# Mutating an antibody Fv against a HigA family antidote protein

The starting design is an antibody Fv that sits across a short loop and its flanking helices on an addiction module antidote protein of the HigA family, from an Alphaproteobacteria bacterium. The structures and changes in binding described here are computed predictions, not measurements.

Target: MAAMTARHETIKPAHPGEHLREDYIPALKRAGVTLSGLARNLRTSRNNLNLILDARRGVSPEMAVKLAAVFPHTTPEFWANMQSNHDLWLARKTVDTSGITAVAVGQQAV

Starting design: VH: EVQLVESGGGLVQPGGSLRLSCAASGYTIDDYSVHWVRQAPGKGLEWVARVYEGYDDISYNQKFKGRFTLSVDNSKNTAYLQMNSLRAEDTAVYYCARGAIDWWGQGTLVTVSS VL: DIQMTQSPSSLSASVGDRVTITCRSSQSLQYSDRNNYLHWYQQKPGKAPKLLIYTASNLQSGVPSRFSGSGSGTDFTLTISSLQPEDFATYFCSQFYQLPWTFGQGTKVEIK

This is the structural model for those sequences.
């Protein structure tokens, strides 16, 4: 029984910048939209866009709204949730909870 | 309003040179790729060249064998097509276009004749 | 180079007719994203071409709904469901799958 559960670690969620780079940028290039053009449409700098695409900067709630406006079959929640899932995965790997005690409050965790 | 305006066409003798201009207005020229497409009188369309992301990513139709050079001057919001060693078969209307070739200029006529 | 062949080279039709133009490519235009990188253009004398249909079947903004595109892979069709007086023009297909970009030879639609 223990061996079956040892393989159920959290799969690393995609960073939204990586998803944008891999799944949306190729289509924009075929449409002839440059990275400079995308940055201007998002009202952000080319440098900020590059940092997001390289997964060195997160997608803020403001940027999530802008990305959904550029890619209208996505939602702000699509981008924001992907960022949150990535951030939580990283926090689970790096935050020390060994000194934190659970409190019995009568309901199952959410 | 988005506009592309070609200029610089005219009559030139075989072996001569011309530089065509494509002045963009209503947007920043490096936001989209730029293409040159030509059409000989009574003939179909022929792609000449594309620039994407400025001068570092330029592609040419090999049919022209290095006789044509595409460039962009961001300070003038203008693209250029330098045409050298012109031949009678280069006689055409030359259009600039942007993006997925979804916006076109009005074209400029180049006539190569003795 | 990807060769684009249109059929017919010309046709005569009356206002209200359904018109069908075909375009065949020498290789598949379907990319791994499942899009077919073929566009349709309309050109009137003395004017630049105008985009009608992009990626085989998507209607460009501002183009009347009587225009439609279909097909995939190597065989594509432009349909005008009810020809109007302003539709007498030359129509081109083009591929944007692989450099160099190439165009069909054109189909001239004339009034009968």
């Amino acid at each position: 029984m223990a061996a079956m559960t040892a393989r159920h670690e959290t799969i690393k969620p995609a960073h939204p910048g990586e998803h944008l780079r891999e799944d949306y940028i190729p289509a924009l290039k075929r449409a002839g939209v440059t990275l400079s053009g995308l940055a201007r449409n998002l009202r952000t700098s080319r440098n900020n866009l590059n940092l997001i695409l390289d997964a060195r900067r997160g997608v803020s709630p403001e940027m999530a709204v802008k990305l959904a406006a550029v890619f209208p079959h996505t939602t702000p929640e699509f981008w924001a949730n992907m960022q949150s899932n990535h951030d939580l995965w990283l926090a689970r790997k790096t935050v020390d909870t060994s000194g934190i005690t659970a409190v019995a409050v009568g309901q199952q965790a959410v | 309003e988005v506009q592309l305006v070609e200029s610089g066409g005219g009559l030139v003798q075989p072996g001569g040179s011309l530089r065509l201009s494509c002045a963009a207005s209503g947007y920043t020229i490096d936001d989209y790729s730029v293409h040159w497409v030509r059409q000989a009188p009574g003939k179909g369309l022929e792609w000449v060249a594309r620039v994407y992301e400025g001068y570092d990513d330029i592609s040419y139709n090999q049919k022209f064998k290095g006789r044509f050079t595409l460039s962009v001057d961001n300070s003038k919001n203008t693209a250029y097509l330098q045409m050298n060693s012109l031949r009678a078969e280069d006689t055409a209307v030359y259009y600039c276009a942007r993006g997925a070739i979804d916006w076109w200029g009005q074209g400029t006529l180049v006539t190569v004749s003795s | 180079d990807i060769q684009m062949t249109q059929s017919p080279s010309s046709l005569s039709a009356s206002v209200g007719d359904r018109v069908t133009i075909t375009c065949r490519s020498s290789q598949s235009l379907q990319y791994s994203d499942r899009n077919n990188y073929l566009h349709w253009y309309q050109q009137k004398p003395g004017k630049a071409p105008k985009l009608l249909i992009y990626t085989a079947s998507n209607l460009q903004s501002g183009v009347p709904s009587r225009f439609s595109g279909s097909g995939s892979g190597t065989d594509f069709t432009l349909t005008i469901s009810s020809l109007q007086p302003e539709d007498f023009a030359t129509y081109f297909c083009s591929q944007f799958y692989q450099l160099p970009w190439t165009f069909g030879q054109g189909t001239k639609v004339e009034i009968k």

Numbering runs sequentially along each chain, and antibody residues are labelled VH or VL. The VH loops form backbone hydrogen bonds with target Ala31, Gly32 and Thr34. VH Asp30 and Asp31 make salt bridges with target Arg40, and VH Glu53 makes one with target Arg46. VL Tyr31 and Tyr37 rest against target Arg30.

Each mutant is made from the best design so far, called the template, and compared with it.

## VH Asp28, Lys33, Met53 and VL Lys97

VH gets aspartate in place of Thr28, lysine in place of Ser33 and methionine in place of Glu53, which contact target Arg40, Gly32 and Arg46 respectively. VL gets lysine in place of Tyr97, which grazes target Arg30.

The predicted effect on affinity is strongly detrimental. The complex cannot be modelled reliably, but losing a salt bridge and bringing lysines to a basic surface are plausible costs.

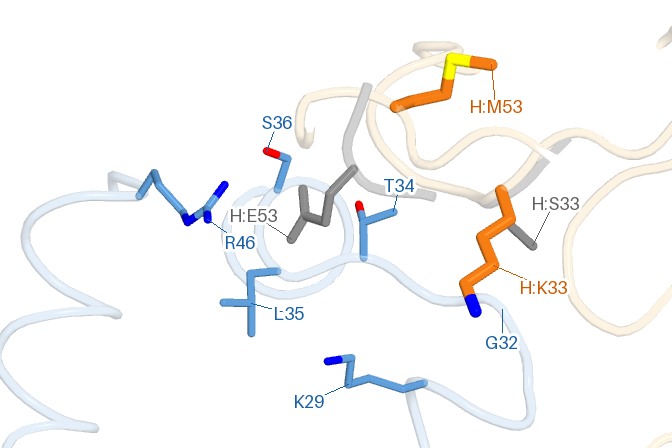
Lysine in place of VH Ser33 and methionine in place of VH Glu53 are laid onto the template's pose, with old side chains gray, new ones orange and target residues, including Gly32 and Arg46, blue. Each close-up shows one of several predicted models, with close polar atoms joined by dashes; the discussion ignores those that don't recur across predictions.

## VH Arg31 and VL Phe31, Asn97

Arginine goes in place of VH Asp31, a partner of target Arg40. Near target Arg30, VL takes phenylalanine in place of Tyr31 and asparagine in place of Tyr97.

With these mutations, the antibody is predicted to bind less avidly. Its placement is uncertain, though the new arginine may repel target Arg40.

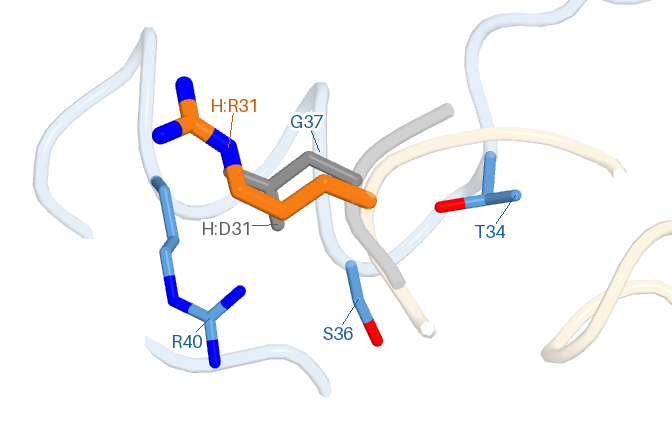
Arginine in place of VH Asp31, with target Thr34 and Arg40.

## VH Ser52, Gln53 and VL Gln31, Arg37

VH has serine in place of Tyr52, which covers target Lys29 and the loop, and glutamine in place of the salt-bridging Glu53. VL has glutamine in place of Tyr31 and arginine in place of Tyr37, both against target Arg30.

This mutant's computed binding is weaker than the template's. VH Ser52 and VL Gln31 make no lasting contact, the bridge to target Arg46 disappears, and VL Arg37 puts positive charge beside target Arg30. New contacts from VH Asp30 and Tyr55 apparently cannot compensate.

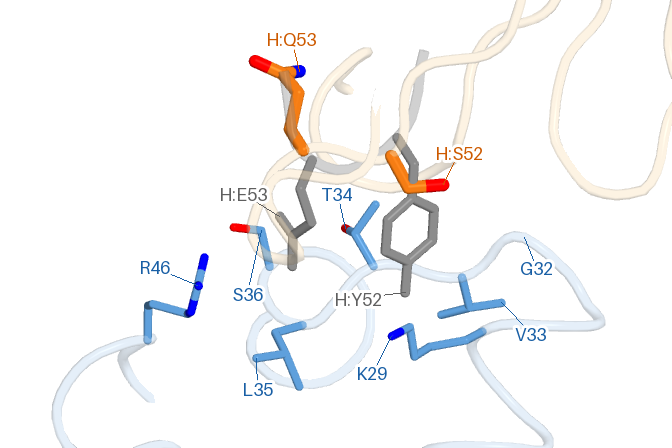
Serine in place of VH Tyr52 and glutamine in place of VH Glu53, with target Lys29, Thr34 and Arg46.

## VH Thr31, Tyr53, Gln99 and VL Trp31

Two salt-bridging VH residues change, with threonine in place of Asp31 and tyrosine in place of Glu53. Glutamine goes in place of VH Gly99, which skims target Ala31 and Gly32, and tryptophan in place of VL Tyr31, against target Arg30.

Looking at this set, the predicted verdict is very unfavorable. No dependable structure emerges, but lost charge pairing and crowding could both contribute.

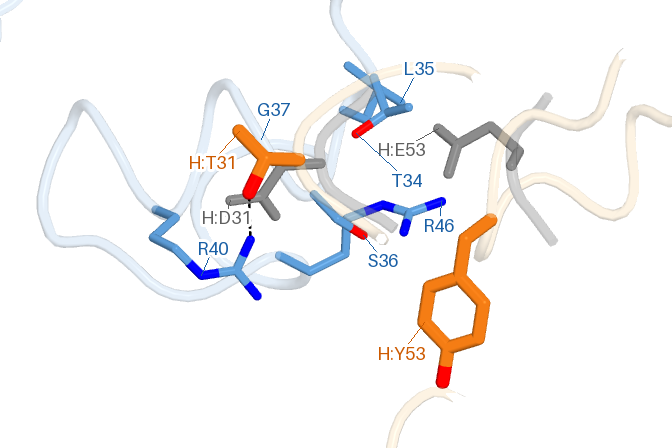
Threonine in place of VH Asp31 and tyrosine in place of VH Glu53, with target Arg40 and Arg46.

## VH Ser28, Asn33, Phe52 and VL Arg37

VH takes serine in place of Thr28, by target Arg40, plus asparagine in place of Ser33 and phenylalanine in place of Tyr52, both on the target loop. Arginine goes in place of VL Tyr37, against target Arg30.

The combination is worth a look, because it sharply impairs predicted binding. Its contacts are unresolved, though VL Arg37 may again repel target Arg30.

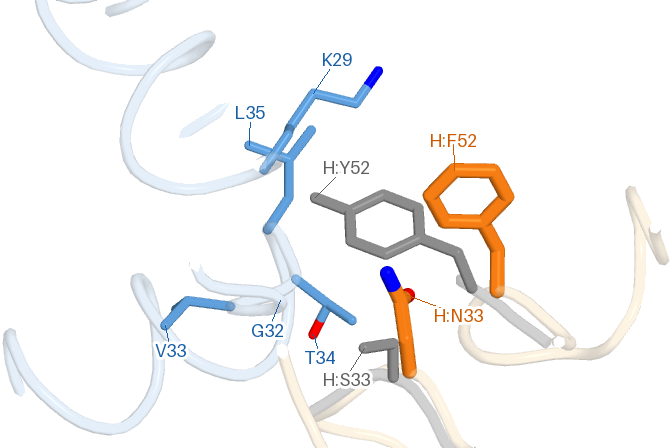
Phenylalanine in place of VH Tyr52 and asparagine in place of VH Ser33, laid onto the template's pose by target Lys29, Gly32 and Val33.

## VH Leu31 and VL Glu35, Glu37, Thr58

Leucine goes in place of VH Asp31, which pairs with target Arg40. VL gets glutamate in place of both Asn35 and Tyr37, and threonine in place of Asn58. Of these VL residues, only Tyr37 steadily touches the target.

The expected effect on affinity is severely detrimental, and the binding mode is unclear. Added negative charge seemingly cannot make up for a lost salt bridge and aromatic ring.

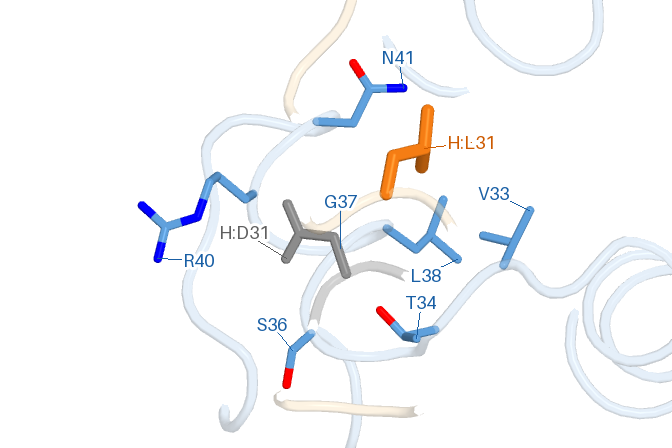
Leucine in place of VH Asp31, with target Thr34, Gly37 and Arg40.

## VH Arg32 and VL Phe37, Arg97

Arginine goes in place of VH Tyr32, which leans on target Val33. Near target Arg30, VL takes phenylalanine in place of Tyr37 and arginine in place of Tyr97.

With these changes, the antibody is expected to bind less tightly. VH Arg32 and VL Phe37 preserve the packing, but the backbone of VL Phe96 loses its hydrogen bond to target Arg30. That loss, or the extra positive charge, may be responsible.

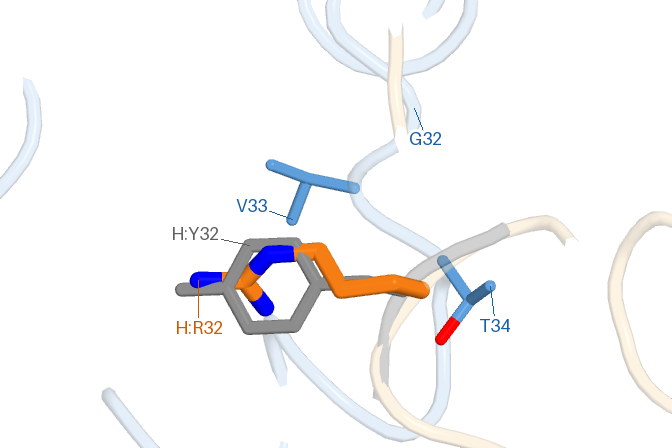
Arginine in place of VH Tyr32, with target Gly32, Val33 and Thr34.

## VH Val52, Gln99 and VL Pro37, Asp97

Along the target loop, VH has valine in place of Tyr52 and glutamine in place of Gly99. By target Arg30, VL has proline in place of Tyr37 and aspartate in place of Tyr97.

This mutant's modelled binding is far weaker than the template's. There is no trustworthy structure, but glutamine might crowd the target and proline might distort the VL loop.

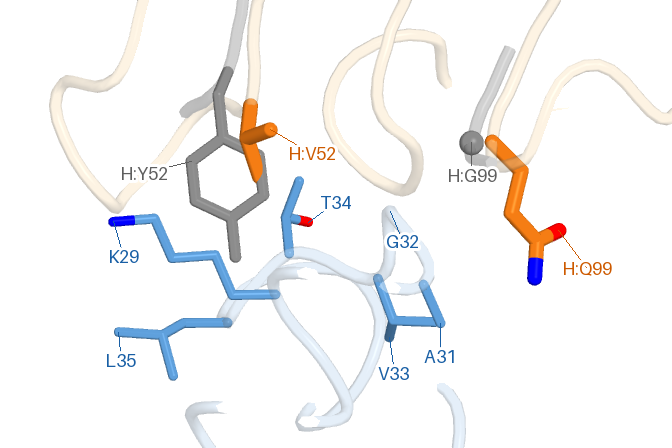
Valine in place of VH Tyr52 and glutamine in place of VH Gly99, with target Lys29, Ala31 and Gly32.

## VH Phe52, Tyr99, Gly100

VH takes phenylalanine in place of Tyr52 and tyrosine in place of Gly99, both by the target loop, and glycine in place of Ala100, which sits against target Ala31.

For this trio, the computed verdict is strongly unfavorable. The antibody cannot be placed with certainty, and one possibility is that VH position 99 has no room for a ring.

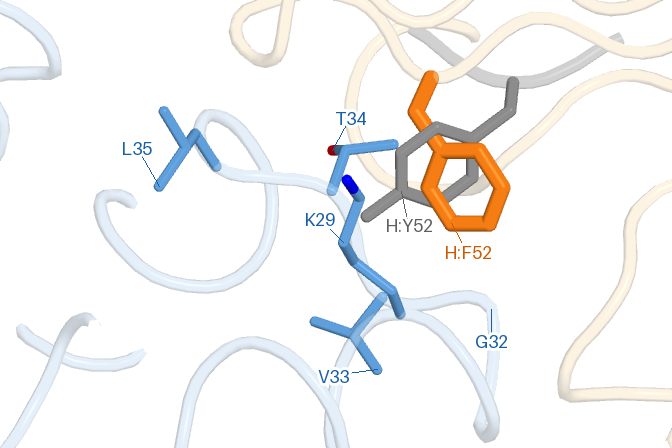
Phenylalanine in place of VH Tyr52, with target Lys29, Val33 and Thr34.

## VH Ser31, Ile52

Serine goes in place of VH Asp31, which contacts target Thr34, Gly37 and Arg40. Isoleucine goes in place of VH Tyr52, which covers target Lys29 and the loop and hydrogen-bonds to the backbone of target Val33.

The pair deserves a look, because it improves predicted binding, and this mutant becomes the template. VH Ser31 keeps the backbone bonds to target Thr34 and hydrogen-bonds to Arg40, while VH Ile52 retains most of the packing. VH Glu53 shifts its hydrogen bonding from target Leu35 to Ser36, and VH Tyr55 reaches target Ile25. The smaller side chains may let the loops settle better, though neither can be credited alone.

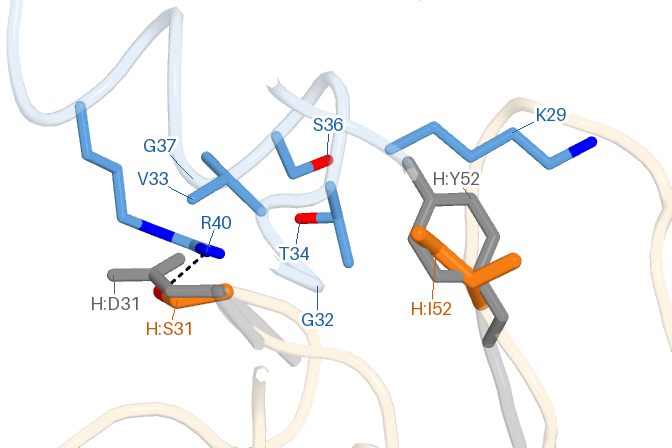
Serine in place of VH Asp31 and isoleucine in place of VH Tyr52, with target Lys29, Thr34 and Arg40.

## VH Ile33, Tyr52 and VL Phe31, Leu97

VH gets isoleucine in place of Ser33, on target Gly32, and tyrosine in place of Ile52, on target Lys29, Gly32 and Thr34. VL gets phenylalanine in place of Tyr31, against target Arg30, and leucine in place of Tyr97, whose backbone now bonds to that arginine.

The predicted effect on affinity is beneficial, and all four are carried forward. VH Tyr52 hydrogen-bonds to the backbone of target Leu35, while VH Ile33 and VL Phe31 keep their predecessors' contacts. VL Leu97 and VH Tyr55 disengage. The new bond and extra nonpolar surface may outweigh those losses.

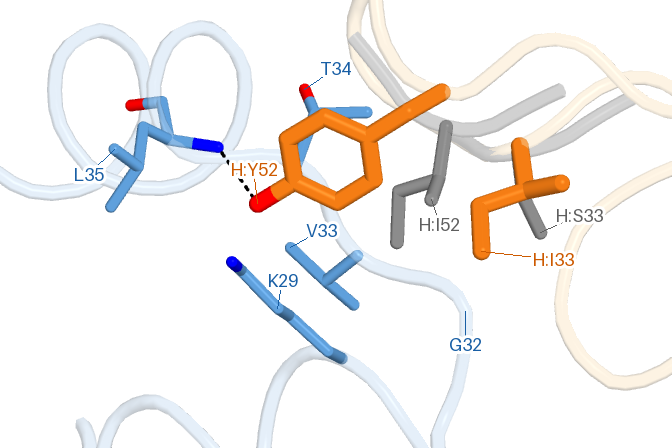
Tyrosine in place of VH Ile52 and isoleucine in place of VH Ser33, with target Lys29, Gly32 and Leu35.

## VH Pro55 and VL Lys35, Glu98

Proline goes in place of VH Tyr55, lysine in place of VL Asn35 and glutamate in place of VL Gln98. None of the old residues steadily touches the target.

Looking at these mutations, the predicted verdict is favorable, so they join the template. The new residues make no lasting contact either, but the backbone of VL Leu97 gains a hydrogen bond to target Arg30. An indirect effect on loop shape is plausible.

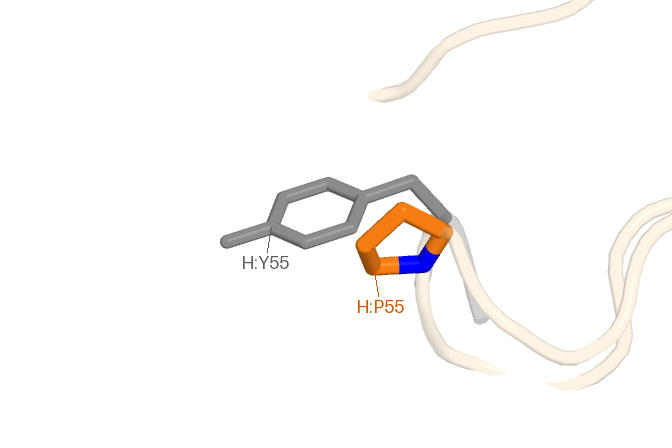
Proline in place of VH Tyr55, with no target residue near enough to draw.

## VH Ala28, Leu101 and VL Gly34

Alanine goes in place of VH Thr28, against target Arg40. Leucine in place of VH Ile101 and glycine in place of VL Arg34 change positions without regular target contact.

The set is worth noting, because it hardly moves predicted binding, and the template stays. VH Ala28 still touches target Arg40, suggesting that a methyl group suffices.

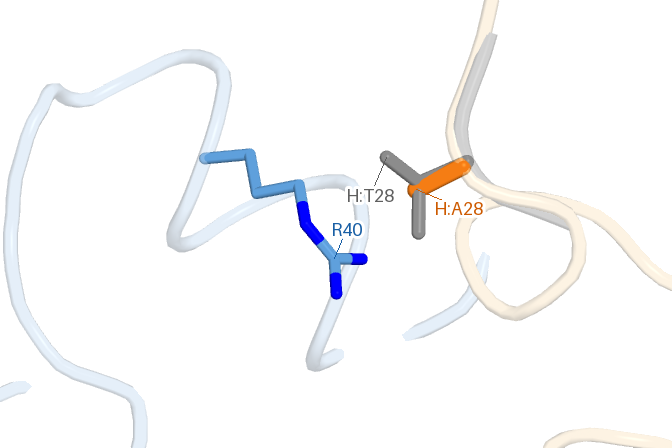
Alanine in place of VH Thr28, with target Arg40.

## VH Ala28 and VL Asn33

Alanine in place of VH Thr28, by target Arg40, now comes with asparagine in place of VL Asp33, which has no persistent target contact.

Essentially no effect on affinity is expected, and the template is kept. The packing on target Arg40 again survives, so the threonine hydroxyl looks dispensable.

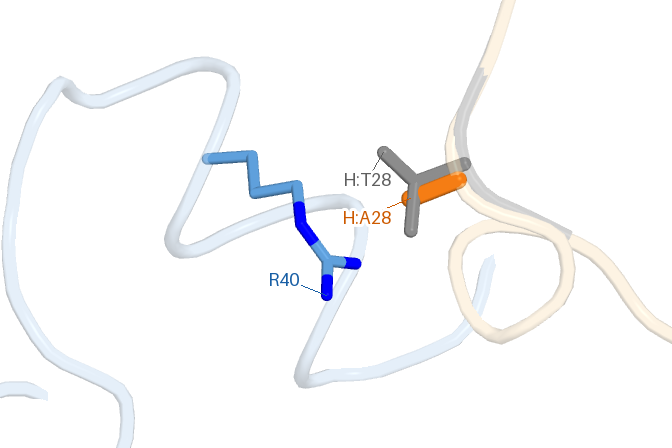
Target Arg40 beside alanine in place of VH Thr28.

## VH Leu33, Asp99 and VL Gly97

VH takes leucine in place of Ile33, on target Gly32, and aspartate in place of Gly99, which brushes target Ala31 and Gly32. Glycine goes in place of VL Leu97, whose backbone bonds to target Arg30.

With these mutations, the antibody is predicted to bind far less avidly. Its contacts cannot be read reliably, but aspartate may force bulk and charge into a tight space.

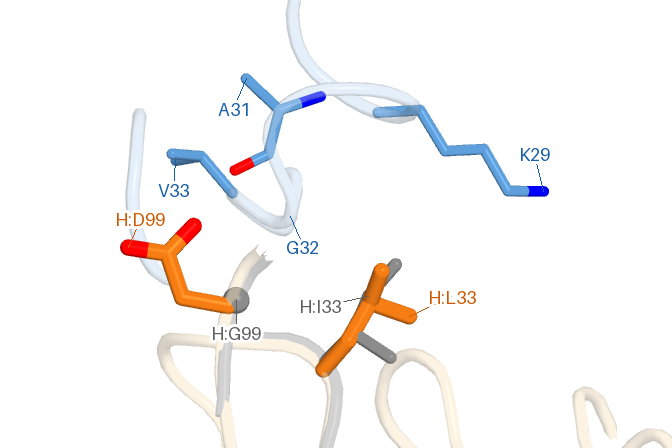
Leucine in place of VH Ile33 and aspartate in place of VH Gly99, with target Ala31 and Gly32.

## VH Ser28, Asp31 and VL Tyr31

VH gets serine in place of Thr28 and aspartate in place of Ser31, both touching target Arg40. Tyrosine goes in place of VL Phe31, against target Arg30.

This mutant's computed binding is weaker than the template's. VH Asp31 restores its salt bridge, VH Ser28 only grazes target Arg40, and VL Tyr31 packs as before. These contacts do not clearly explain the drop.

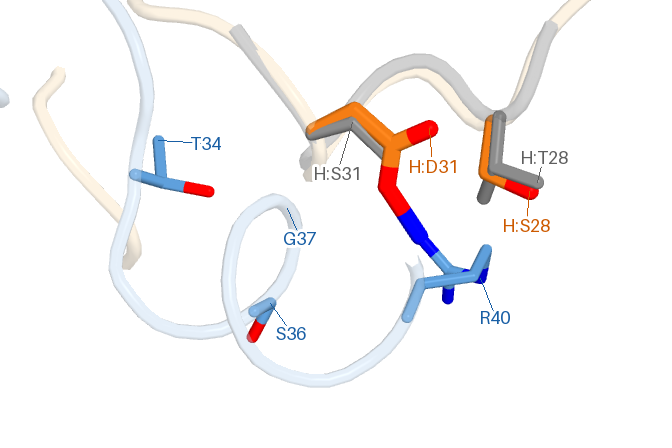
Aspartate in place of VH Ser31 and serine in place of VH Thr28, with target Thr34, Gly37 and Arg40.

## The final design

The best design is the mutant that introduces VH Pro55, and its predicted binding is far better than the starting design's. It differs from the start by VH Ser31, Ile33 and Pro55, and VL Phe31, Lys35, Leu97 and Glu98.

Final design: VH: EVQLVESGGGLVQPGGSLRLSCAASGYTIDSYIVHWVRQAPGKGLEWVARVYEGPDDISYNQKFKGRFTLSVDNSKNTAYLQMNSLRAEDTAVYYCARGAIDWWGQGTLVTVSS VL: DIQMTQSPSSLSASVGDRVTITCRSSQSLQFSDRKNYLHWYQQKPGKAPKLLIYTASNLQSGVPSRFSGSGSGTDFTLTISSLQPEDFATYFCSQFLELPWTFGQGTKVEIK

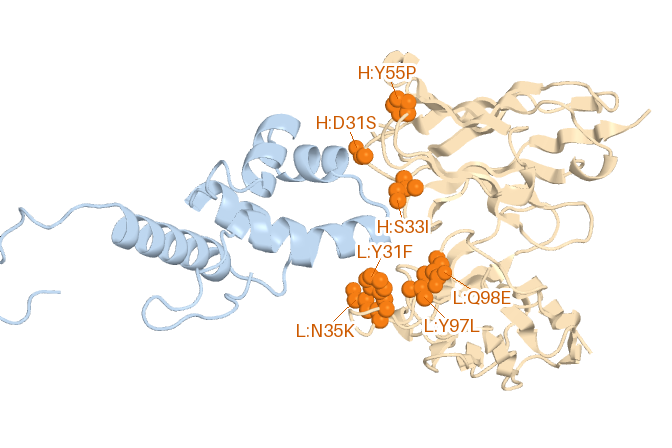
The whole final complex, with the target pale blue, the antibody pale orange and side chains that differ from the start as orange spheres.

## What this target wants

The mutations all come in groups, so preferences at single positions are inferences. The predictions favor a close fit along the target loop, with backbone hydrogen bonds from VH positions 30, 31 and 33 and with VH Ala100 against target Ala31. VH position 52 suits a substantial side chain, tyrosine or isoleucine, over target Lys29 and Thr34.

Each target arginine favors different partners. Arg46 pairs with VH Glu53. Arg40 takes a salt bridge from VH Asp30, a hydrogen bond from the small, neutral VH Ser31, and packing from threonine or alanine at VH position 28. Arg30 favors aromatic rings at VL positions 31 and 37, plus backbone bonds from VL positions 96 and 97.

The predictions argue against putting positive charge beside these arginines, and an extra salt bridge is no guarantee of a gain. They also favor leaving VH Glu53, VH Gly99 and VL Tyr37 alone, since every mutant that replaces one of them is predicted to bind more weakly.